Engineer: The target is a DUF6973 domain-containing protein from Burkholderiales: MNPWHLLAIKESANKALNEARSKFGAGSLHNGAGDALRHCYWSALLARDIGPDAALAFTMAHEEKPGLPKTEIEMDLFNNRVGIEIGRQSTRESDFIVASKCLNALTNKRLKVLK

The starting binder is an antibody Fv: VH: QVQLQESGPGLVKPSETLSLTCTVSGGSISSNNYPWGWIRQPPGKGLEWIGSILVSGLTLYNPSLKSRVTISVDTSKNQFSLKMNSMTAADTAVYYCARELRYYDDSGRYQFAFAFAYWGQGTLVTVSS VL: QSALTQPPSVSGAPGQRVAISCTGSSANIGADNDVHWYQQLPRTAPKLLIYGGNRRPSGVPDRFSGSQSGTSASLVITGLQPEDEADYFCQSFDDSSFGMVFGTGTKVTVL

Folding the sequences together gives this model.
């Protein structure tokens, strides 16, 4: 795997988790609003930093987890795709602005939340 | 064509911080998501990669140096910079800035090459009391 | 592993063929990481000569060629010319240190 891709995956995952934790409680980090924000922001940062095609390929592969309900996988894939579109349009935007766009997507019901 | 020029002090005292700036001309530092790198070469010796940065702020560092190195980018000035703390005589070297190569592979995907295509002239930094 | 190993020097007469080896490990060249080559003329910055193991940037003569296999790479200069007298460095990514590593350098002397 490309070293920039590996670094971007790790850094974006950490930033997205920290943002979701700062905005929401632990209960929402599984299938709730925090989880939706985390997936959107994670995938948006990836698409901004390494491009939407690489972001799509990795996020699809990442969501292939044995034992997860199909509805949870489909929710995560949907939220990742919204994030990828945000990131594609945000190549010159800071982390803060990208996080704000993902939060706006959540508050405008553009993300899927099972809970 | 893109051109790079290093600027900063040529003399740094031991234990102090080196600050260098690379000014990019003939193109935007933001174009095509090129990585921008710092490499050094002690007089008469080989090349050592210090680190590279994307304009998003995403940064790769040489692990032997990472504890004392910070690379940053200022898109409004078309510049990127190096700070290196705790300088010693072993840090005396010519410091180069460079743009990394990107290319389209045979399948049409835009790849990072991890190669340095355009280099600045280099600037000698001497660490001496 | 902090450096790729190169012979310190090679020499040849004008018109001859010289080859420069670059020996790495399973963590760099042997991990399918591409090898790049740089030419450094005296008192100048390095110039990218070969990337991706065997690709030439625009403007580099076709008498320069690169190859890699296993844990090693080679730069070949055919039709050696006086202006080829320079230092040559290989470079690759190292998976174990997660960073870029340069070779020890080879001085080419034209006799």
């Amino acid at each position: 795997m490309n070293p920039w891709h590996l670094l971007a995956i790790k850094e974006s995952a950490n930033k997205a988790l920290n943002e979701a934790r700062s905005k929401f409680g632990a209960g929402s980090l599984h299938n709730g609003a925090g989880d939706a924000l985390r997936h959107c922001y994670w995938s948006a940062l990836l698409a901004r930093d390494i491009g939407p095609d690489a972001a799509l390929a990795f996020t699809m592969a990442h969501e292939e987890k044995p034992g997860l309900p199909k509805t949870e996988i489909e929710m995560d894939l949907f939220n990742n795709r919204v994030g990828i579109e945000i990131g594609r349009q945000s190549t010159r935007e800071s982390d803060f602005i990208v996080a704000s766009k993902c939060l706006n997507a959540l508050t405008n019901k553009r993300l899927k939340v099972l809970k | 064509q893109v051109q790079l020029q290093e600027s900063g002090p040529g003399l740094v005292k031991p234990s102090e911080t080196l600050s260098l700036t690379c000014t990019v001309s003939g193109g935007s530092i933001s174009s095509n998501n090129y990585p921008w790198g710092w490499i050094r070469q002690p007089p008469g010796k080989g090349l050592e990669w210090i680190g590279s940065i994307l304009v998003s702020g995403l940064t790769l560092y040489n692990p032997s140096l990472k504890s004392r190195v910070t690379i940053s980018v200022d898109t409004s000035k078309n510049q990127f910079s190096l700070k290196m703390n705790s300088m010693t005589a072993a840090d005396t070297a010519v410091y180069y800035c460079a743009r990394e190569l990107r290319y389209y592979d045979d399948s049409g995907r835009y790849q990072f090459a991890f190669a340095f295509a355009y280099w600045g002239q280099g600037t000698l930094v001497t660490v001496s009391s | 592993q902090s450096a790729l190993t190169q012979p310190p020097s090679v020499s040849g007469a004008p018109g001859q063929r010289v080859a420069i080896s670059c020996t790495g490990s399973s963590a760099n060249i042997g991990a399918d990481n591409d090898v790049h080559w740089y030419q450094q003329l005296p008192r100048t910055a390095p110039k990218l000569l070969i990337y991706g193991g065997n690709r030439r940037p625009s403007g580099v003569p076709d008498r320069f060629s690169g190859s890699q296999s296993g844990t090693s790479a080679s730069l070949v200069i055919t039709g050696l010319q006086p202006e080829d007298e320079a230092d040559y460095f290989c470079q690759s990514f190292d998976d174990s240190s997660f960073g870029m590593v340069f070779g020890t350098g080879t001085k080419v002397t034209v006799l």

How does it sit on the target?

Analyst: The structures are models, and computation alone decides whether a replacement strengthens, weakens or maintains binding. H: and L: mark the binder's heavy and light chains, target residues have no prefix, and numbering runs sequentially along each chain.

The binder gathers around the target's first helix. H:Pro35, H:Ser52, H:Leu54, H:Leu58, H:Leu60, H:Phe112 and H:Phe114 surround Trp4, while H:Phe114, L:Phe93 and L:Phe98 meet Pro3. On another helix, Asp49 forms hydrogen bonds with H:Asn33 and H:Ser56.

Engineer: What does L:F98Y do in CDR-L3?

Analyst: It roughly matches the start in silico, so the start remains the running best. Phenylalanine touches Pro3 and Leu6, whereas tyrosine, with its added hydroxyl, keeps only Leu6. The bond from H:Ser56 to Asp49 also goes, at little apparent cost.

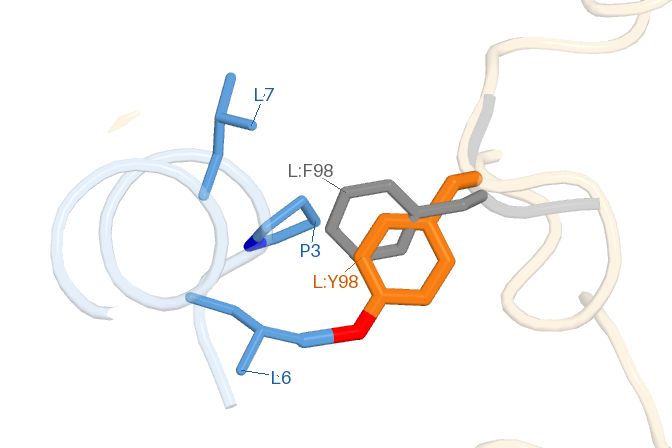
L:F98Y is shown with the old side chain in gray, the new one in orange, and target residues Pro3, Leu6 and Leu7 in blue. Here and below, any dashes link polar atoms that lie close in one sampled model; some don't hold up in repeat predictions, and the text doesn't count them.

Engineer: And H:L58I in CDR-H2?

Analyst: That candidate underperforms in silico. Leucine lies along Trp4, Leu7, Ala8 and Glu11, but isoleucine yields no reliable placement of the binder. Branching nearer the backbone may fit this helix face poorly.

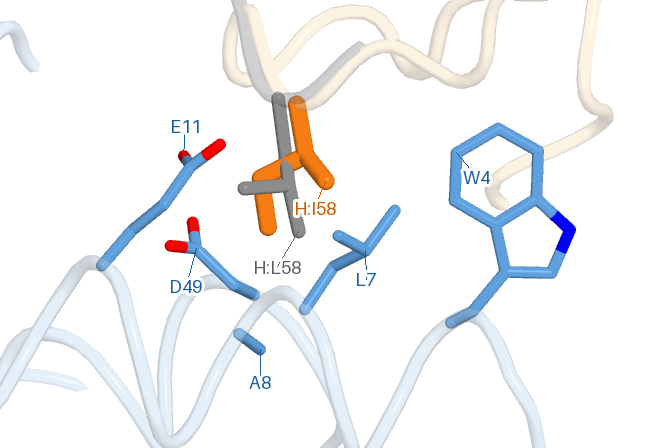
H:L58I appears beside target Trp4, Leu7, Ala8, Glu11 and Asp49.

Engineer: How about H:P35F in CDR-H1?

Analyst: It underperforms badly. Proline rests against Trp4, and with phenylalanine the binding arrangement becomes uncertain. There is probably too little room for a large ring.

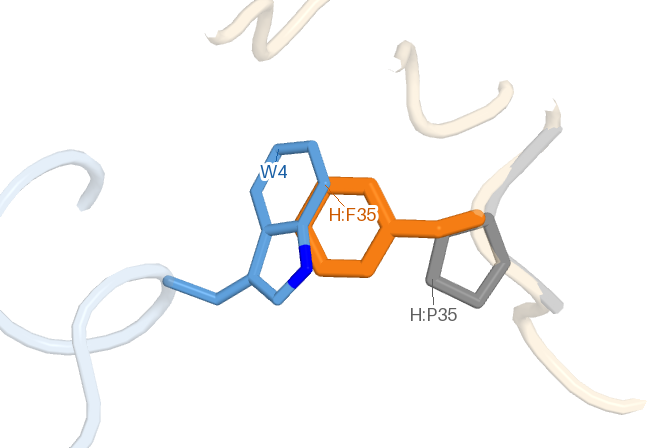
H:P35F is overlaid on the earlier design's pose, near target Trp4.

Engineer: What happens with H:L54R in CDR-H2?

Analyst: It underperforms by a wide margin. Leucine gives Trp4 a nonpolar neighbor, and a long, charged arginine plausibly disrupts that fit, though the model is too unsure to show new contacts.

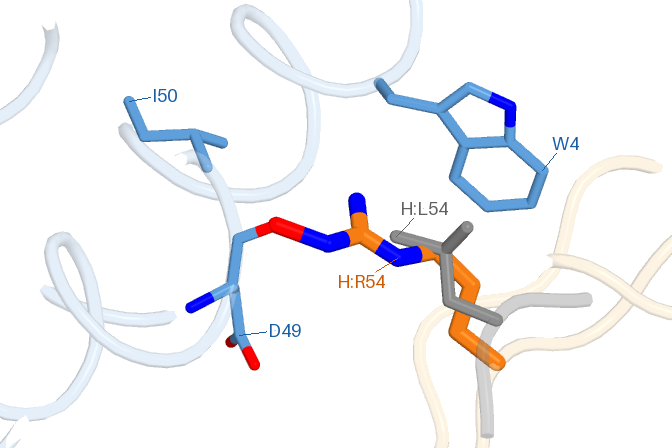
H:L54R is drawn with target Trp4, Asp49 and Ile50.

Engineer: And next door, H:I53K?

Analyst: This outperforms the start in silico and becomes the running best. Both isoleucine and lysine only graze Trp4, so the effect seems indirect. Elsewhere, H:Glu100 gains a hydrogen bond to Trp4, and H:Phe112 gains a backbone hydrogen bond to Asn2 and contact with His5, while H:Phe114 leaves Asn2. CDR-H3 may be seated better, but the contacts don't show how lysine would cause that.

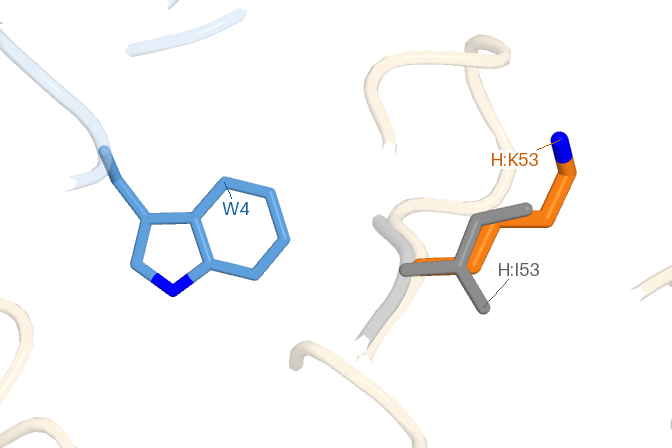
H:I53K is shown near target Trp4.

Engineer: With that lysine in place, how does H:P35F fare?

Analyst: Again it underperforms severely. Proline's contact with Trp4 gives way to a complex that cannot be placed with confidence, so the lysine apparently does not relieve the suspected crowding.

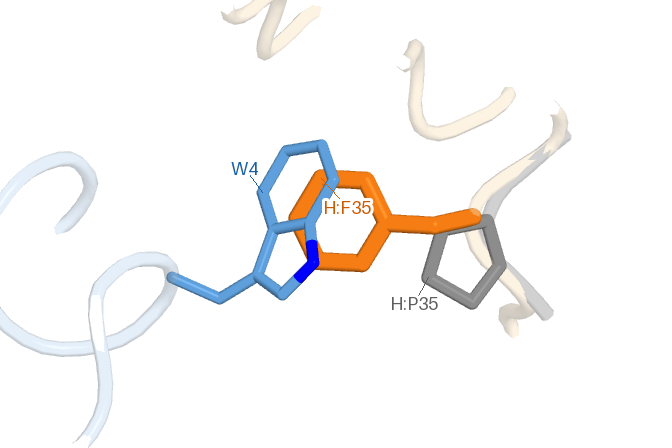
H:P35F is superimposed on the earlier design's pose, beside target Trp4.

Engineer: What about H:Q111E in CDR-H3?

Analyst: It outperforms the running best and is carried forward. Glutamine only brushes His5, whereas glutamate hydrogen-bonds to it. The two are nearly the same size, but a carboxylate is a stronger acceptor for a histidine NH, which likely explains the gain.

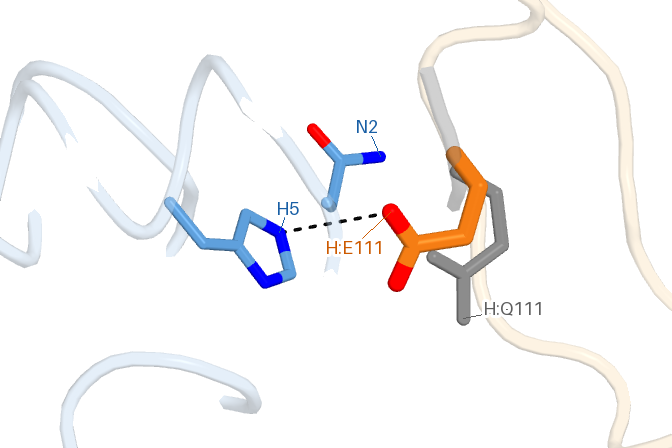
H:Q111E appears with target Asn2 and His5.

Engineer: How does H:S30D in CDR-H1 compare?

Analyst: It comes out about level, and serine stays. Serine already touches Arg92 in a target loop, and aspartate keeps that contact and adds a salt bridge. The cost of stripping water from the charges may cancel their attraction.

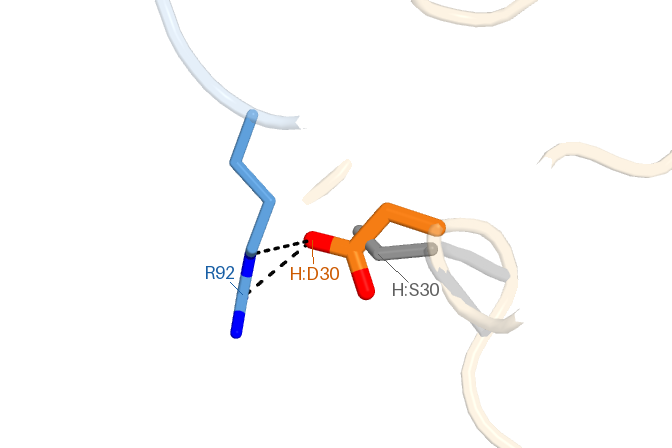
H:S30D is drawn beside target Arg92.

Engineer: What comes of H:L54F?

Analyst: The candidate underperforms in silico. Phenylalanine contacts Trp4 as leucine does, and H:Arg102 gains a hydrogen bond to the Asp49 backbone. However, H:Asn33 loses its bond to that backbone, H:Leu58 leaves Asp49, and H:Ser30 leaves Arg92. The larger ring seems to fit at its neighbors' expense.

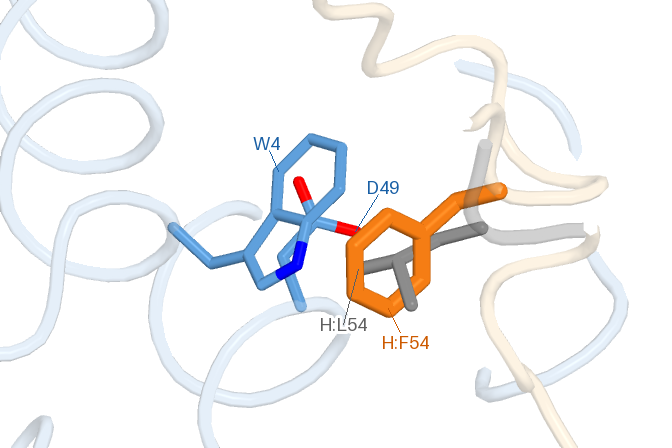
H:L54F is shown with target Trp4 and Asp49.

Engineer: And H:F114L in CDR-H3?

Analyst: Leucine outperforms phenylalanine here and joins the running best. Both lie against Pro3, and the only other difference is that H:Ser56 loses contact with Arg48. The contacts don't explain the improvement, though a smaller nonpolar side chain may settle more easily.

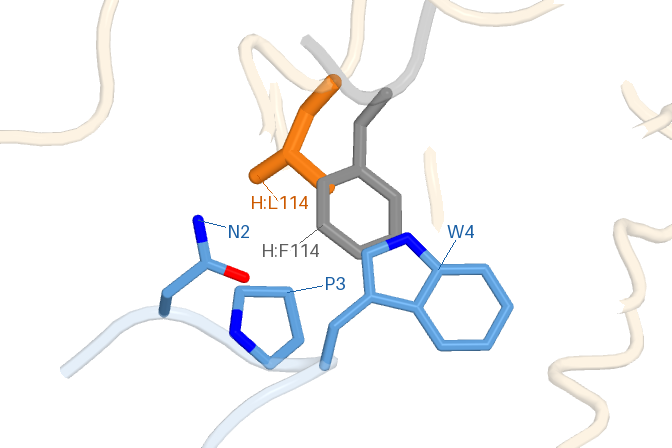
H:F114L appears near target Asn2, Pro3 and Trp4.

Engineer: What does H:N33S do in CDR-H1?

Analyst: It roughly ties in silico and is not kept. Asparagine hydrogen-bonds to the Asp49 backbone, while serine makes no lasting contact. Neighboring H:Asn32 appears to compensate, bonding to the backbones of Arg48 and Asp49 and to the Asp49 side chain.

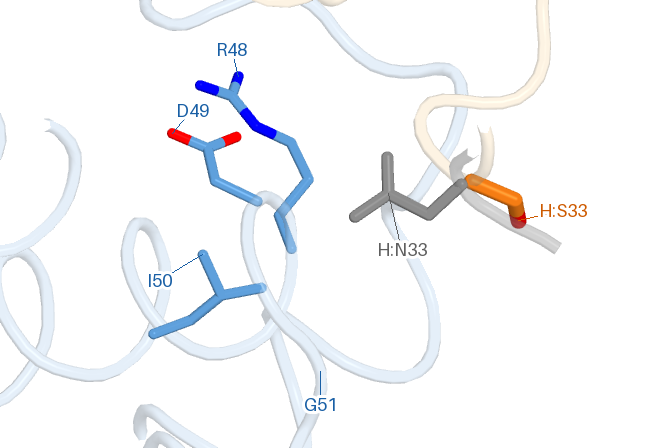
H:N33S is drawn with target Arg48, Asp49, Ile50 and Gly51.

Engineer: How about L:F98G?

Analyst: This candidate outperforms the running best and takes its place. Phenylalanine's contacts with Pro3 and Leu6 vanish, and glycine forms no stable ones, so contacts alone can't account for it. Since tyrosine makes little difference, the benefit may come from shedding a ring or freeing the loop's backbone.

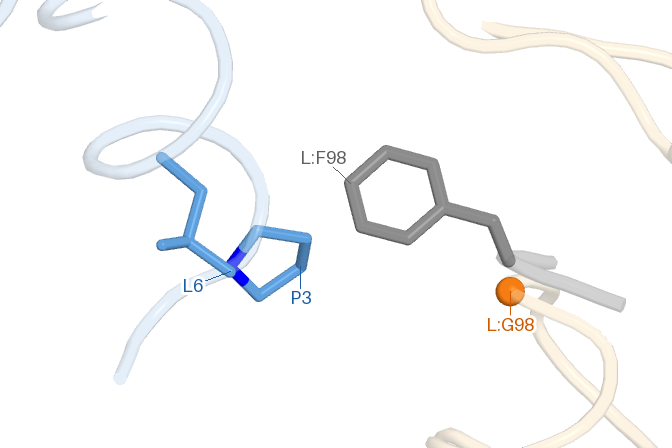
L:F98G is shown beside target Pro3 and Leu6.

Engineer: And H:R102Y in CDR-H3?

Analyst: It underperforms, so arginine stays. Either side chain only skims Ile50. The H:Ser30 backbone gains a hydrogen bond to Arg92, but H:Glu111 loses its bond to His5, and H:Asn33 its bond to the Arg48 backbone. Arginine may help by holding other binder residues in position.

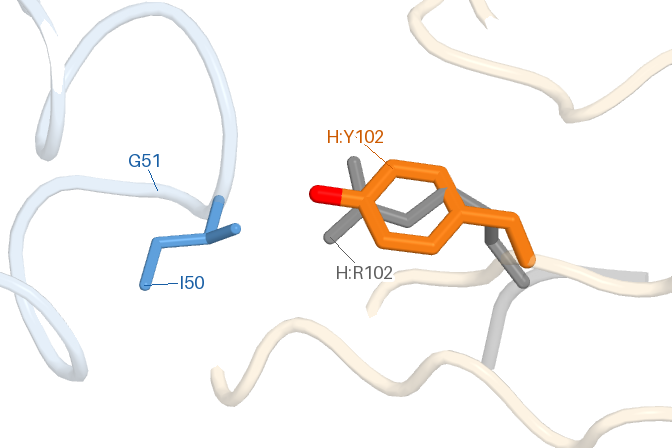
H:R102Y appears with target Ile50 and Gly51.

Engineer: What is the result for H:L54P?

Analyst: It underperforms heavily in silico. Proline keeps leucine's contact with Trp4 and adds Leu7, but the binder shifts. H:Tyr104 now meets Arg92 and H:Arg109 meets Ile50 and Gly51, while H:Ser30 leaves Arg92 and H:Asn33 loses its bonds to the Arg48 and Asp49 backbones. Proline's constrained backbone may reshape CDR-H2, and the new contacts evidently don't compensate.

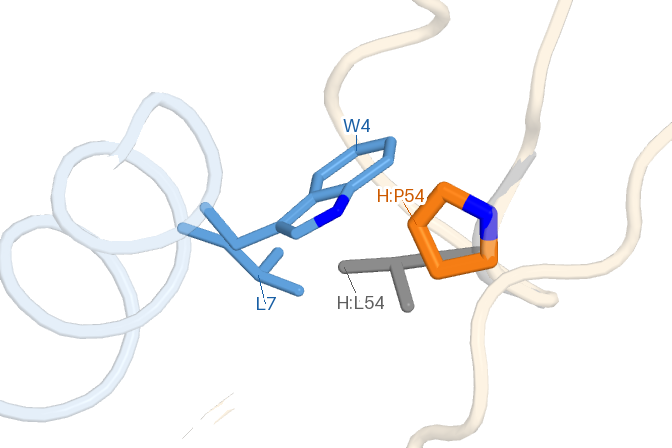
H:L54P is shown near target Trp4 and Leu7, with the old binder laid onto the new pose.

Engineer: How does H:L114A fare?

Analyst: Alanine underperforms leucine, though both touch Pro3. L:Asn33 gains a hydrogen bond to the Met1 backbone, while H:Asn33 loses its bond to the Arg48 backbone. With phenylalanine also behind leucine, this position seems to prefer an intermediate size.

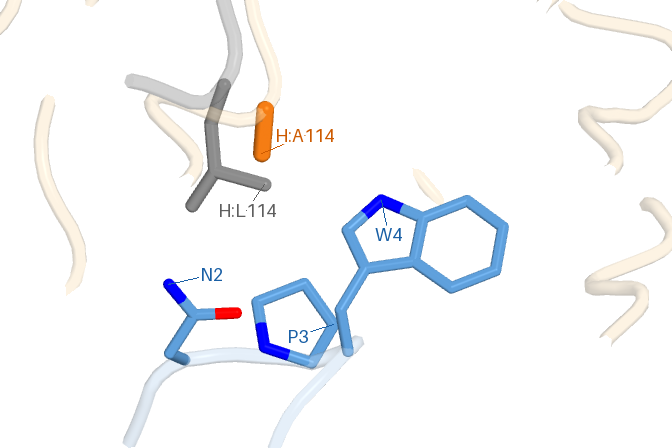
H:L114A is drawn beside target Asn2, Pro3 and Trp4.

Engineer: What about H:P35Y?

Analyst: It greatly underperforms the running best. Proline nestles against Trp4, whereas tyrosine, like phenylalanine, gives no dependable model of the complex. Both rings are probably too bulky.

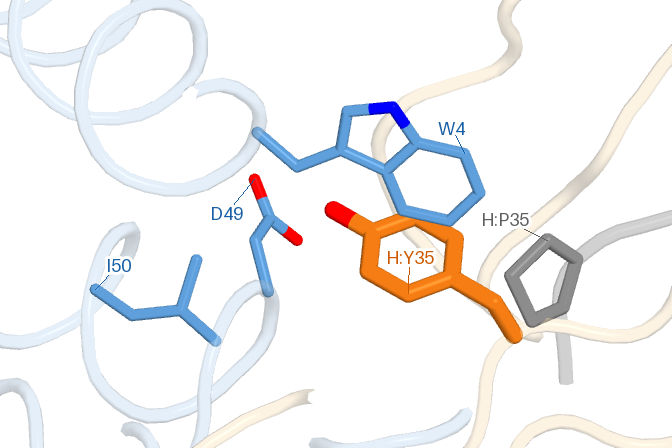
H:P35Y appears with target Trp4, Asp49 and Ile50.

Engineer: And H:E100K in CDR-H3?

Analyst: That replacement underperforms sharply in silico. Glutamate accepts a hydrogen bond from Trp4, and with lysine the binder has no trustworthy position. Lysine reverses the charge and its side chain cannot accept that bond, either of which could be responsible.

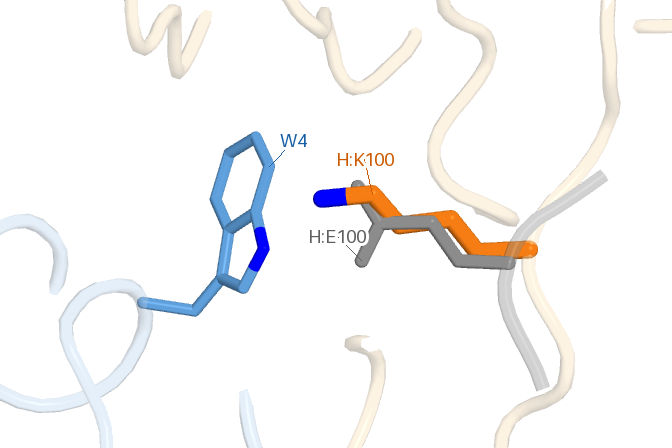
H:E100K is shown beside target Trp4.

Engineer: Which design is best overall?

Analyst: The one carrying H:I53K, H:Q111E, H:F114L and L:F98G: VH: QVQLQESGPGLVKPSETLSLTCTVSGGSISSNNYPWGWIRQPPGKGLEWIGSKLVSGLTLYNPSLKSRVTISVDTSKNQFSLKMNSMTAADTAVYYCARELRYYDDSGRYEFALAFAYWGQGTLVTVSS VL: QSALTQPPSVSGAPGQRVAISCTGSSANIGADNDVHWYQQLPRTAPKLLIYGGNRRPSGVPDRFSGSQSGTSASLVITGLQPEDEADYFCQSFDDSSGGMVFGTGTKVTVL

It far outperforms the start in silico, and its interface is predicted with confidence.

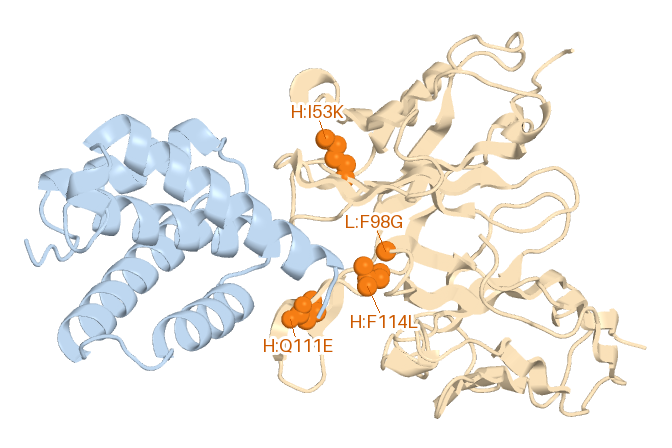
The whole final complex shows the target in pale blue, the binder in pale orange, and side chains that differ from the start as orange spheres.

Engineer: So what does this target want from a binder?

Analyst: The predictions favor a snug, mostly nonpolar enclosure for Trp4, with compact H:Pro35, leucines at H:54 and H:58, and a hydrogen-bond acceptor at H:100. H:Ser52, H:Leu60 and H:Phe112 complete it, though no candidate varies them.

Around that core, they favor glutamate at H:111 for His5 and a medium-sized nonpolar side chain at H:114 for Pro3. Polar CDR-H1 residues hold the Arg48 and Asp49 backbones, a role that either H:Asn33 or H:Asn32 seems able to fill. Lysine at H:53, arginine at H:102 and glycine at L:98 are preferred despite making little direct contact.

The predictions disfavor aromatic rings at H:35, arginine, phenylalanine or proline at H:54, isoleucine at H:58, lysine at H:100, tyrosine at H:102 and alanine at H:114. An added salt bridge to Arg92 brings no clear predicted gain, while disturbing the residues around Trp4 causes the largest predicted losses.